# Substitutions in a Nanobody Against a DUF6299 Domain-Containing Protein

The target was a DUF6299 domain-containing protein.

Target sequence: MSLRPALGVAATAALALFAATPSTPAAADSNQSVTADSNQSVTVDPSGRIAADGTITLTGTYRCSDNTGPVFISSTIAQDSPLVRYGIGGSRAVCDGQAHRWENIGKPRNRVLKEGTAQVEATLMELRPQGGLPLPAFLATQRQDVVLAKS

Starting nanobody, numbered sequentially along the chain: QLQLVETGGGLVKPGGSLRLSCVVSGFPVSNSTLAWVRQAPGKELEWVSTIFGLYGITYYEDSVRGRFTISTDNAKNTLYLQMSSLKPEDTAVYYCARVRWSREEPTGEVDPWGQGTQVTVSS

Structure prediction before any mutation:
Amino acid sequence: MSLRPALGVAATAALALFAATPSTPAAADSNQSVTADSNQSVTVDPSGRIAADGTITLTGTYRCSDNTGPVFISSTIAQDSPLVRYGIGGSRAVCDGQAHRWENIGKPRNRVLKEGTAQVEATLMELRPQGGLPLPAFLATQRQDVVLAKS
Amino acid sequence: QLQLVETGGGLVKPGGSLRLSCVVSGFPVSNSTLAWVRQAPGKELEWVSTIFGLYGITYYEDSVRGRFTISTDNAKNTLYLQMSSLKPEDTAVYYCARVRWSREEPTGEVDPWGQGTQVTVSS
């Protein structure tokens, strides 16, 4: 069982796994949430920006196609408590099957967020008519720990 | 007790403006999905606009896009519809409503509803 770390690349492979453990098991696994539908995807960049006035900028990539209604990239952020989430904008998606980048900008009240790690959740959200009312359907979601740096 | 109360309707000439208000009790507007819906005489209910409060996303029916603006004031727990460049076809009773939805049951329910406020656009 312990022979893998000692084999050939053992020091490198074992150390790589070991080096990734403090930052990978909790952050990386909790940071990766992907749908089964390959036509729809969204990612969150691991770096974000926070301005002096508290304005947050989040970015990432997305892809969508074969949609019947408008699609938005929505994002929320939490920092001190995972139960308290703040919305950080929403952007209209171009769903042509090609990969695109998204950028959401928002300013939570009272500058409640600060530099450092925060948990971001980005969602591709389609509005589908139900009895004439456009209701959200979630096409893809990713959670990602993001380091907010002063911009 | 969940309650929505609309005010601000009235008679206005074509090209005029009105702001409708919807005062919300029993739940916060800031994390809610709220809509404006209208019913003209003899017509079915027509969706006008929705705000997804958690995400800050707004969306409008095509005929009102660019003329109407949906917004909230969290301090007053109030939803607004700012209407401008009003046309006679905007004449209707306007309702505000909460839209509920979940990942497990993506079909939304509209509950509660307000009592409505009359908007009449006439020369």

Nothing was measured experimentally; all structures and binding effects were computational predictions.

## 1. Y55D

After Y55D in CDR2, the binder showed a large predicted loss in affinity relative to the starting design, which remained the current lead. The tyrosine had rested against target S74 and M125, whereas the aspartate mutant could not be placed reliably on the target. A short, charged side chain was probably a poor replacement for a ring covering a partly nonpolar surface.

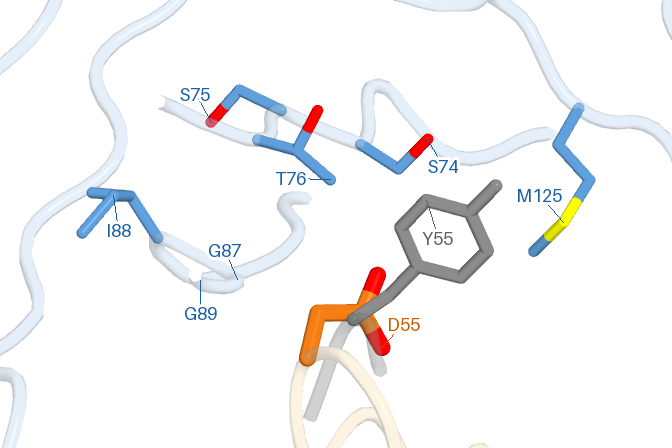
Y55D laid onto the earlier pose, with the old side chain gray, the new one orange and target residues, including S74 and M125, blue. These views use one predicted model apiece and draw its polar contacts as dashes; the text goes by what most predictions agree on, which may be fewer bonds.

## 2. T50N

When T50N was introduced into CDR2 of the current lead, predicted binding was essentially unchanged, and the substitution was not kept. Threonine had only grazed target L133 and P134, while asparagine hydrogen-bonded to the P134 backbone. The pose shifted, bringing binder F52 against target L135 and giving the binder's Y55 backbone a hydrogen bond to target S74. The cost of stripping water from the amide may have offset these additions.

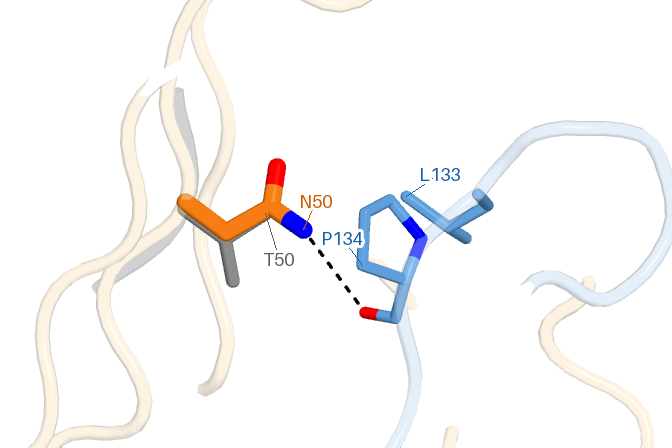
T50N beside target L133 and P134.

## 3. I57H

Binding was modelled for the CDR2 mutant I57H, and the result was a loss relative to the current lead. Histidine retained the isoleucine's contacts with target F72 and M125, added G90 and S74, and hydrogen-bonded to the latter. Binder W47 also reached target G132 as the pose moved. Despite the extra contacts, this hydrophobic patch appeared to prefer an aliphatic side chain to a polar ring.

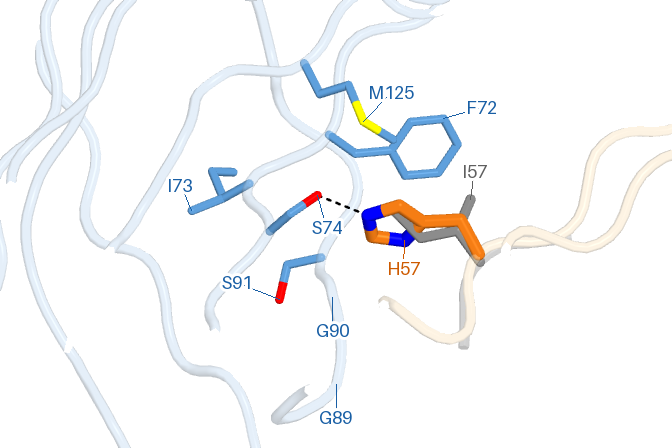
I57H near target F72, S74, G90 and M125, with the old binder laid onto the new pose.

## 4. L54Q

The CDR2 substitution L54Q tended to leave predicted binding alone and was not carried forward. Leucine had lain against target T76, which glutamine only brushed. In the altered pose, the binder's Y55 backbone hydrogen-bonded to target S74, but binder R65 approached the like-charged target R92. These favorable and unfavorable changes may have cancelled.

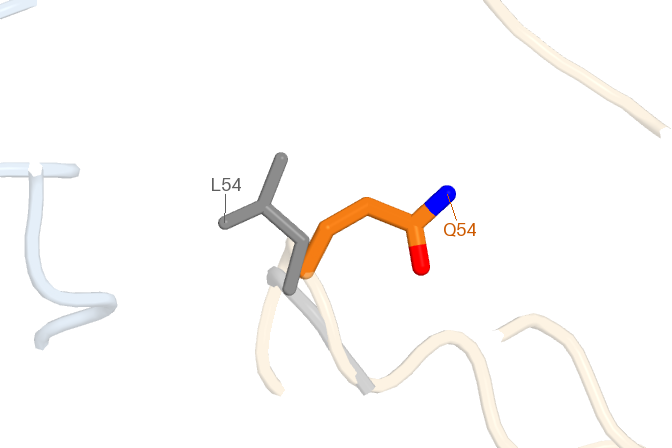
L54Q, with the old binder laid onto the new pose and no target residue near enough to draw.

## 5. T50M

With T50M, the modelled complex stayed about as strong as before, and the current lead was retained. The longer methionine packed against target L133 and P134, which threonine had scarcely reached. The binder shifted, gaining hydrogen bonds from its Y55 backbone to target S74 and from its R103 to target T141. However, binder W47 lost target P134, and binder Y59 lost target P70. Filling this space seemed merely to trade some contacts for others.

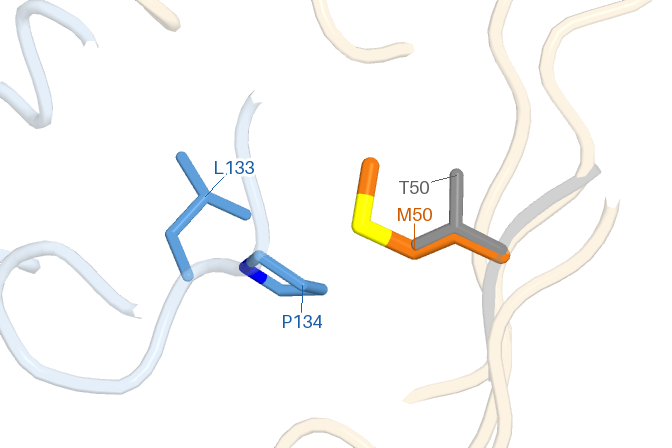
T50M beside target L133 and P134, with the old binder laid onto the new pose.

## 6. W101F

The next mutant carried W101F in CDR3. Its predicted affinity was raised, and it became the current lead. Both rings packed against target P136 and F138, although the pose changed and binder Y55 lost contact with target M125. The smaller, wholly nonpolar phenyl ring may have fitted the proline and aromatic surface more comfortably, but the contacts alone did not explain the gain.

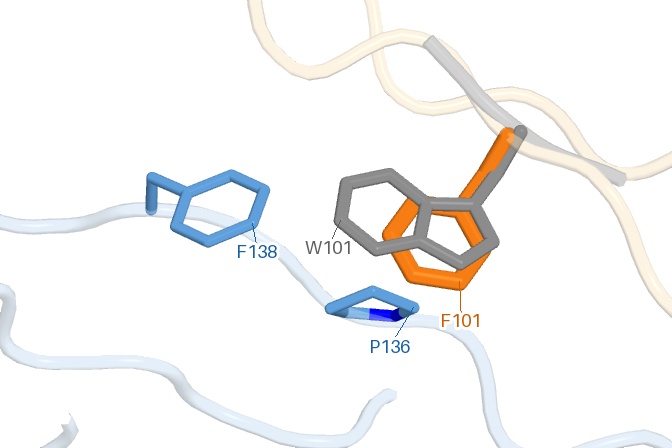
W101F beside target P136 and F138, with the old binder laid onto the new pose.

## 7. R100S

After R100S in CDR3, the binder showed a predicted gain in affinity, and the substitution joined W101F in the current lead. Neither arginine nor serine contacted the target consistently. As the pose shifted, binder Y55 left target T76, settled against target M125 and F138, and formed a backbone hydrogen bond to target S74, while binder I57 lost target G90. The benefit was probably indirect, with removal of a bulky, charged residue allowing the loops to seat differently.

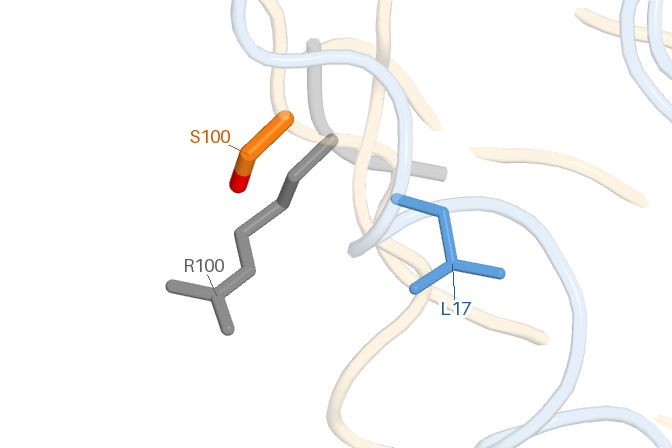
R100S with target L17.

## 8. V99I

When V99I was introduced into CDR3 of the current lead, predicted binding was weakened. Both residues packed against target L133, and the pose moved without adding a partner. The extra carbon may have crowded a site that valine already filled adequately.

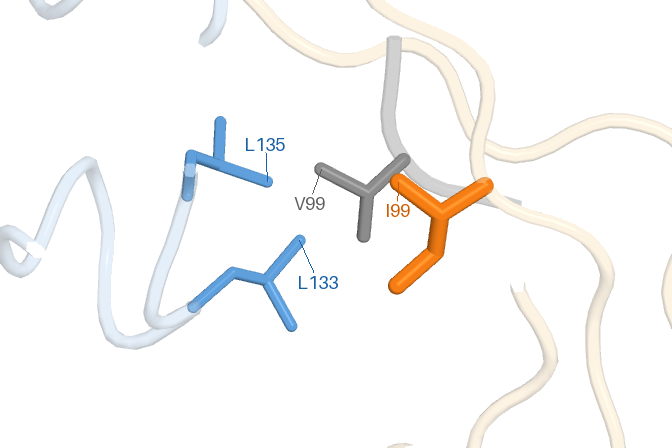
V99I beside target L133 and L135.

## 9. E104T

Binding was computed for the CDR3 mutant E104T, and the result was a gain, making it the current lead. Glutamate had made no persistent contact, and threonine only skimmed target T21. Removing a charge at the edge of the interface may have helped, since so light a contact hardly accounted for the result.

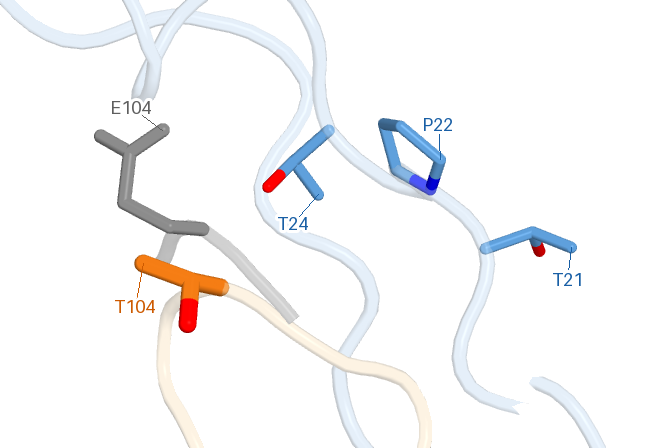
E104T near target T21, P22 and T24.

## 10. G108L

The CDR3 substitution G108L worsened predicted binding and was discarded. Glycine had lain just within reach of target L135, whereas leucine packed against both L133 and L135. In the shifted pose, binder W47 gained target G132, but binder V99 lost target L133. Leucine may thus have displaced a useful contact, or restricted a loop that relied on glycine's flexibility.

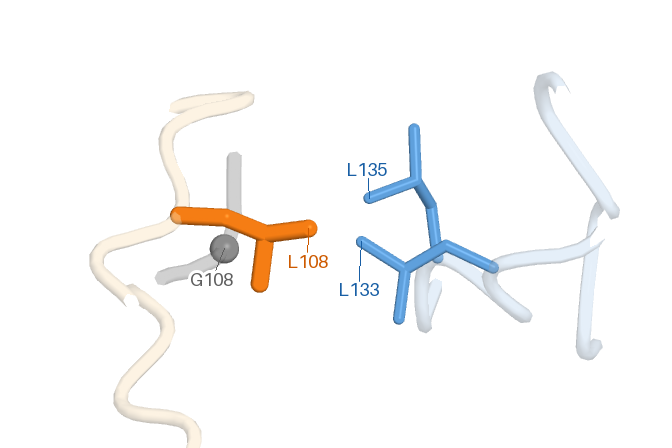
G108L beside target L133 and L135.

## 11. F101Y

Owing to F101Y, the modelled complex weakened, so phenylalanine was retained. Tyrosine still met target P136 and F138, but the pose moved, and binder Y55 lost both its backbone hydrogen bond to target S74 and its packing against target M125 and F138. Accommodating a hydroxyl on this nonpolar patch apparently disturbed CDR2.

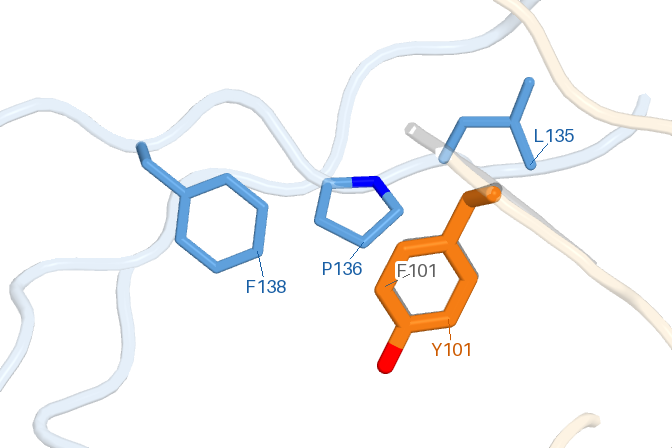
F101Y beside target L135, P136 and F138.

## 12. Y59F

The next mutant carried Y59F in CDR2. Relative to the current lead, its predicted affinity was sharply lowered. Tyrosine had contacted target P70, L127 and P134, but phenylalanine yielded no dependable binding pose. The hydroxyl therefore seemed important, although no hydrogen bond from it to the target had been identified to explain why.

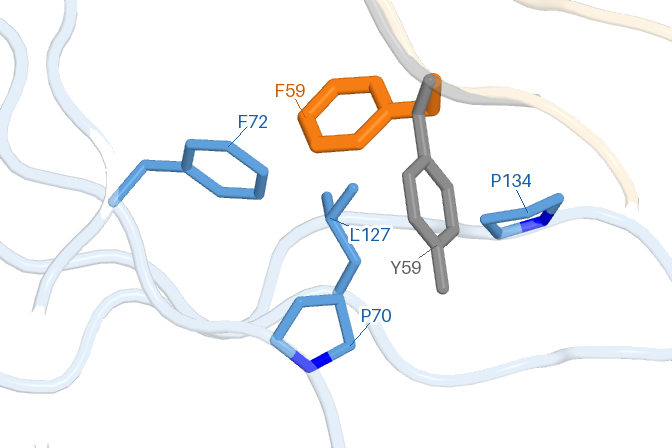
Y59F laid onto the earlier pose, near target P70, F72, L127 and P134.

## 13. L54V

After L54V, the binder showed a large predicted loss in affinity relative to the current lead. Leucine had packed against target T76, while the mutant's placement was uncertain. Because glutamine had been tolerated in the starting design with little T76 contact, lost packing alone was an unlikely cause. Valine's shorter reach or its branching next to the backbone may have been responsible.

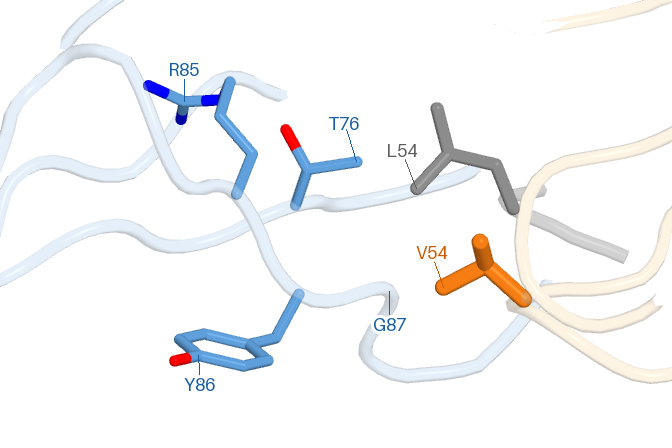
L54V laid onto the earlier pose, near target T76, R85, Y86 and G87.

## 14. Y55T

When Y55T was introduced into the current lead, predicted binding was greatly weakened. The tyrosine had covered target S74, M125 and F138, with its backbone hydrogen-bonded to S74, and no convincing pose emerged without it. Threonine is neutral, so the earlier aspartate result probably reflected loss of the ring and not charge alone.

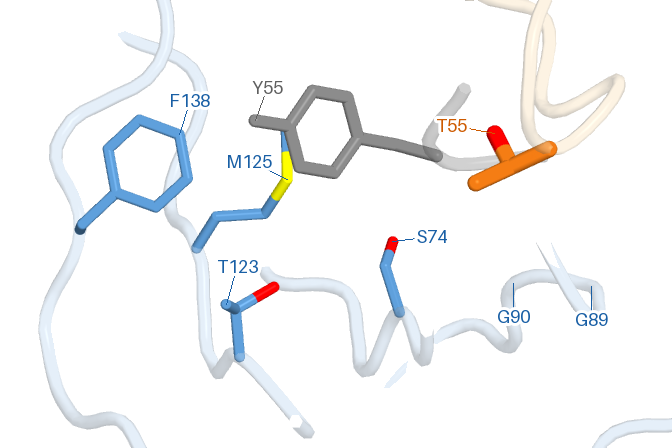
Y55T laid onto the earlier pose, near target S74, T123, M125 and F138.

## 15. N31H

Binding was modelled for the CDR1 mutant N31H, and the result was a large loss relative to the current lead. Asparagine had lightly touched target R85 and G87, whereas histidine held no lasting contact in the shifted pose. Such marginal contacts did not explain the size of the effect.

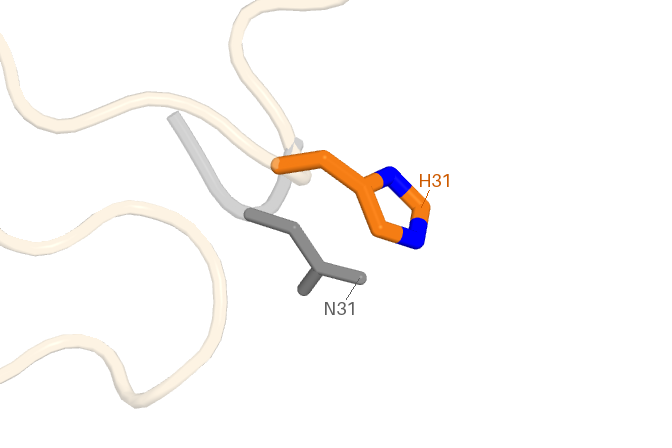
N31H, with the old binder laid onto the new pose and no target residue near enough to draw.

## 16. Y55N

The substitution Y55N severely worsened predicted binding and was not kept. Where tyrosine had spanned target S74, M125 and F138, asparagine gave no trustworthy pose. Its amide could offer hydrogen bonds but, like aspartate and threonine, presumably could not replace a broad aromatic face.

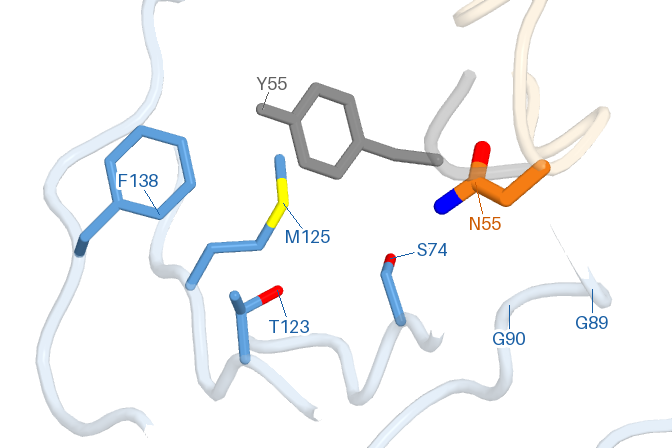
Y55N laid onto the earlier pose, near target S74, T123, M125 and F138.

## Final design and target preferences

The best design combined W101F, R100S and E104T. It was predicted to bind far better than the starting nanobody, and its interface was modelled with confidence.

Final sequence: QLQLVETGGGLVKPGGSLRLSCVVSGFPVSNSTLAWVRQAPGKELEWVSTIFGLYGITYYEDSVRGRFTISTDNAKNTLYLQMSSLKPEDTAVYYCARVSFSRTEPTGEVDPWGQGTQVTVSS

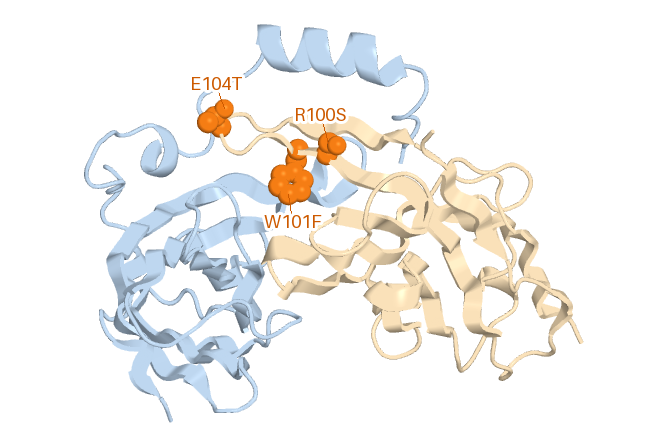
The final complex, with the target pale blue, the binder pale orange and the side chains from R100S, W101F and E104T as orange spheres.

The predictions favored a largely hydrophobic interface carried by CDR2 and CDR3. In CDR2, they favored tyrosine at 55 against target S74, M125 and F138, nonpolar isoleucine at 57 against target F72 and M125, and tyrosine with its hydroxyl at 59 against target P70, L127 and P134. Position 54 accepted leucine or glutamine, and position 50 gained nothing from asparagine or methionine. In CDR3, the preferred residues were valine at 99 against target L133, phenylalanine at 101 against target P136 and F138, and small, neutral serine and threonine at 100 and 104.

Other contacts in the final model came from positions never varied, whose preferences remained unknown. Binder F52 lay against target L127 and P136, while binder R103 packed against target F138 and formed a salt bridge with target E121. From the framework, W47 met target L133 and P134, V37 and L45 met target L3, and E44 met target S2.

The predictions weighed most heavily against small polar residues at binder position 55, phenylalanine at 59, valine at 54 and histidine at 31. They also disfavored histidine at 57, tyrosine at 101 and added bulk at 99 or 108. Overall, they favored preserving CDR2 and trimming selected CDR3 side chains over simply adding contacts.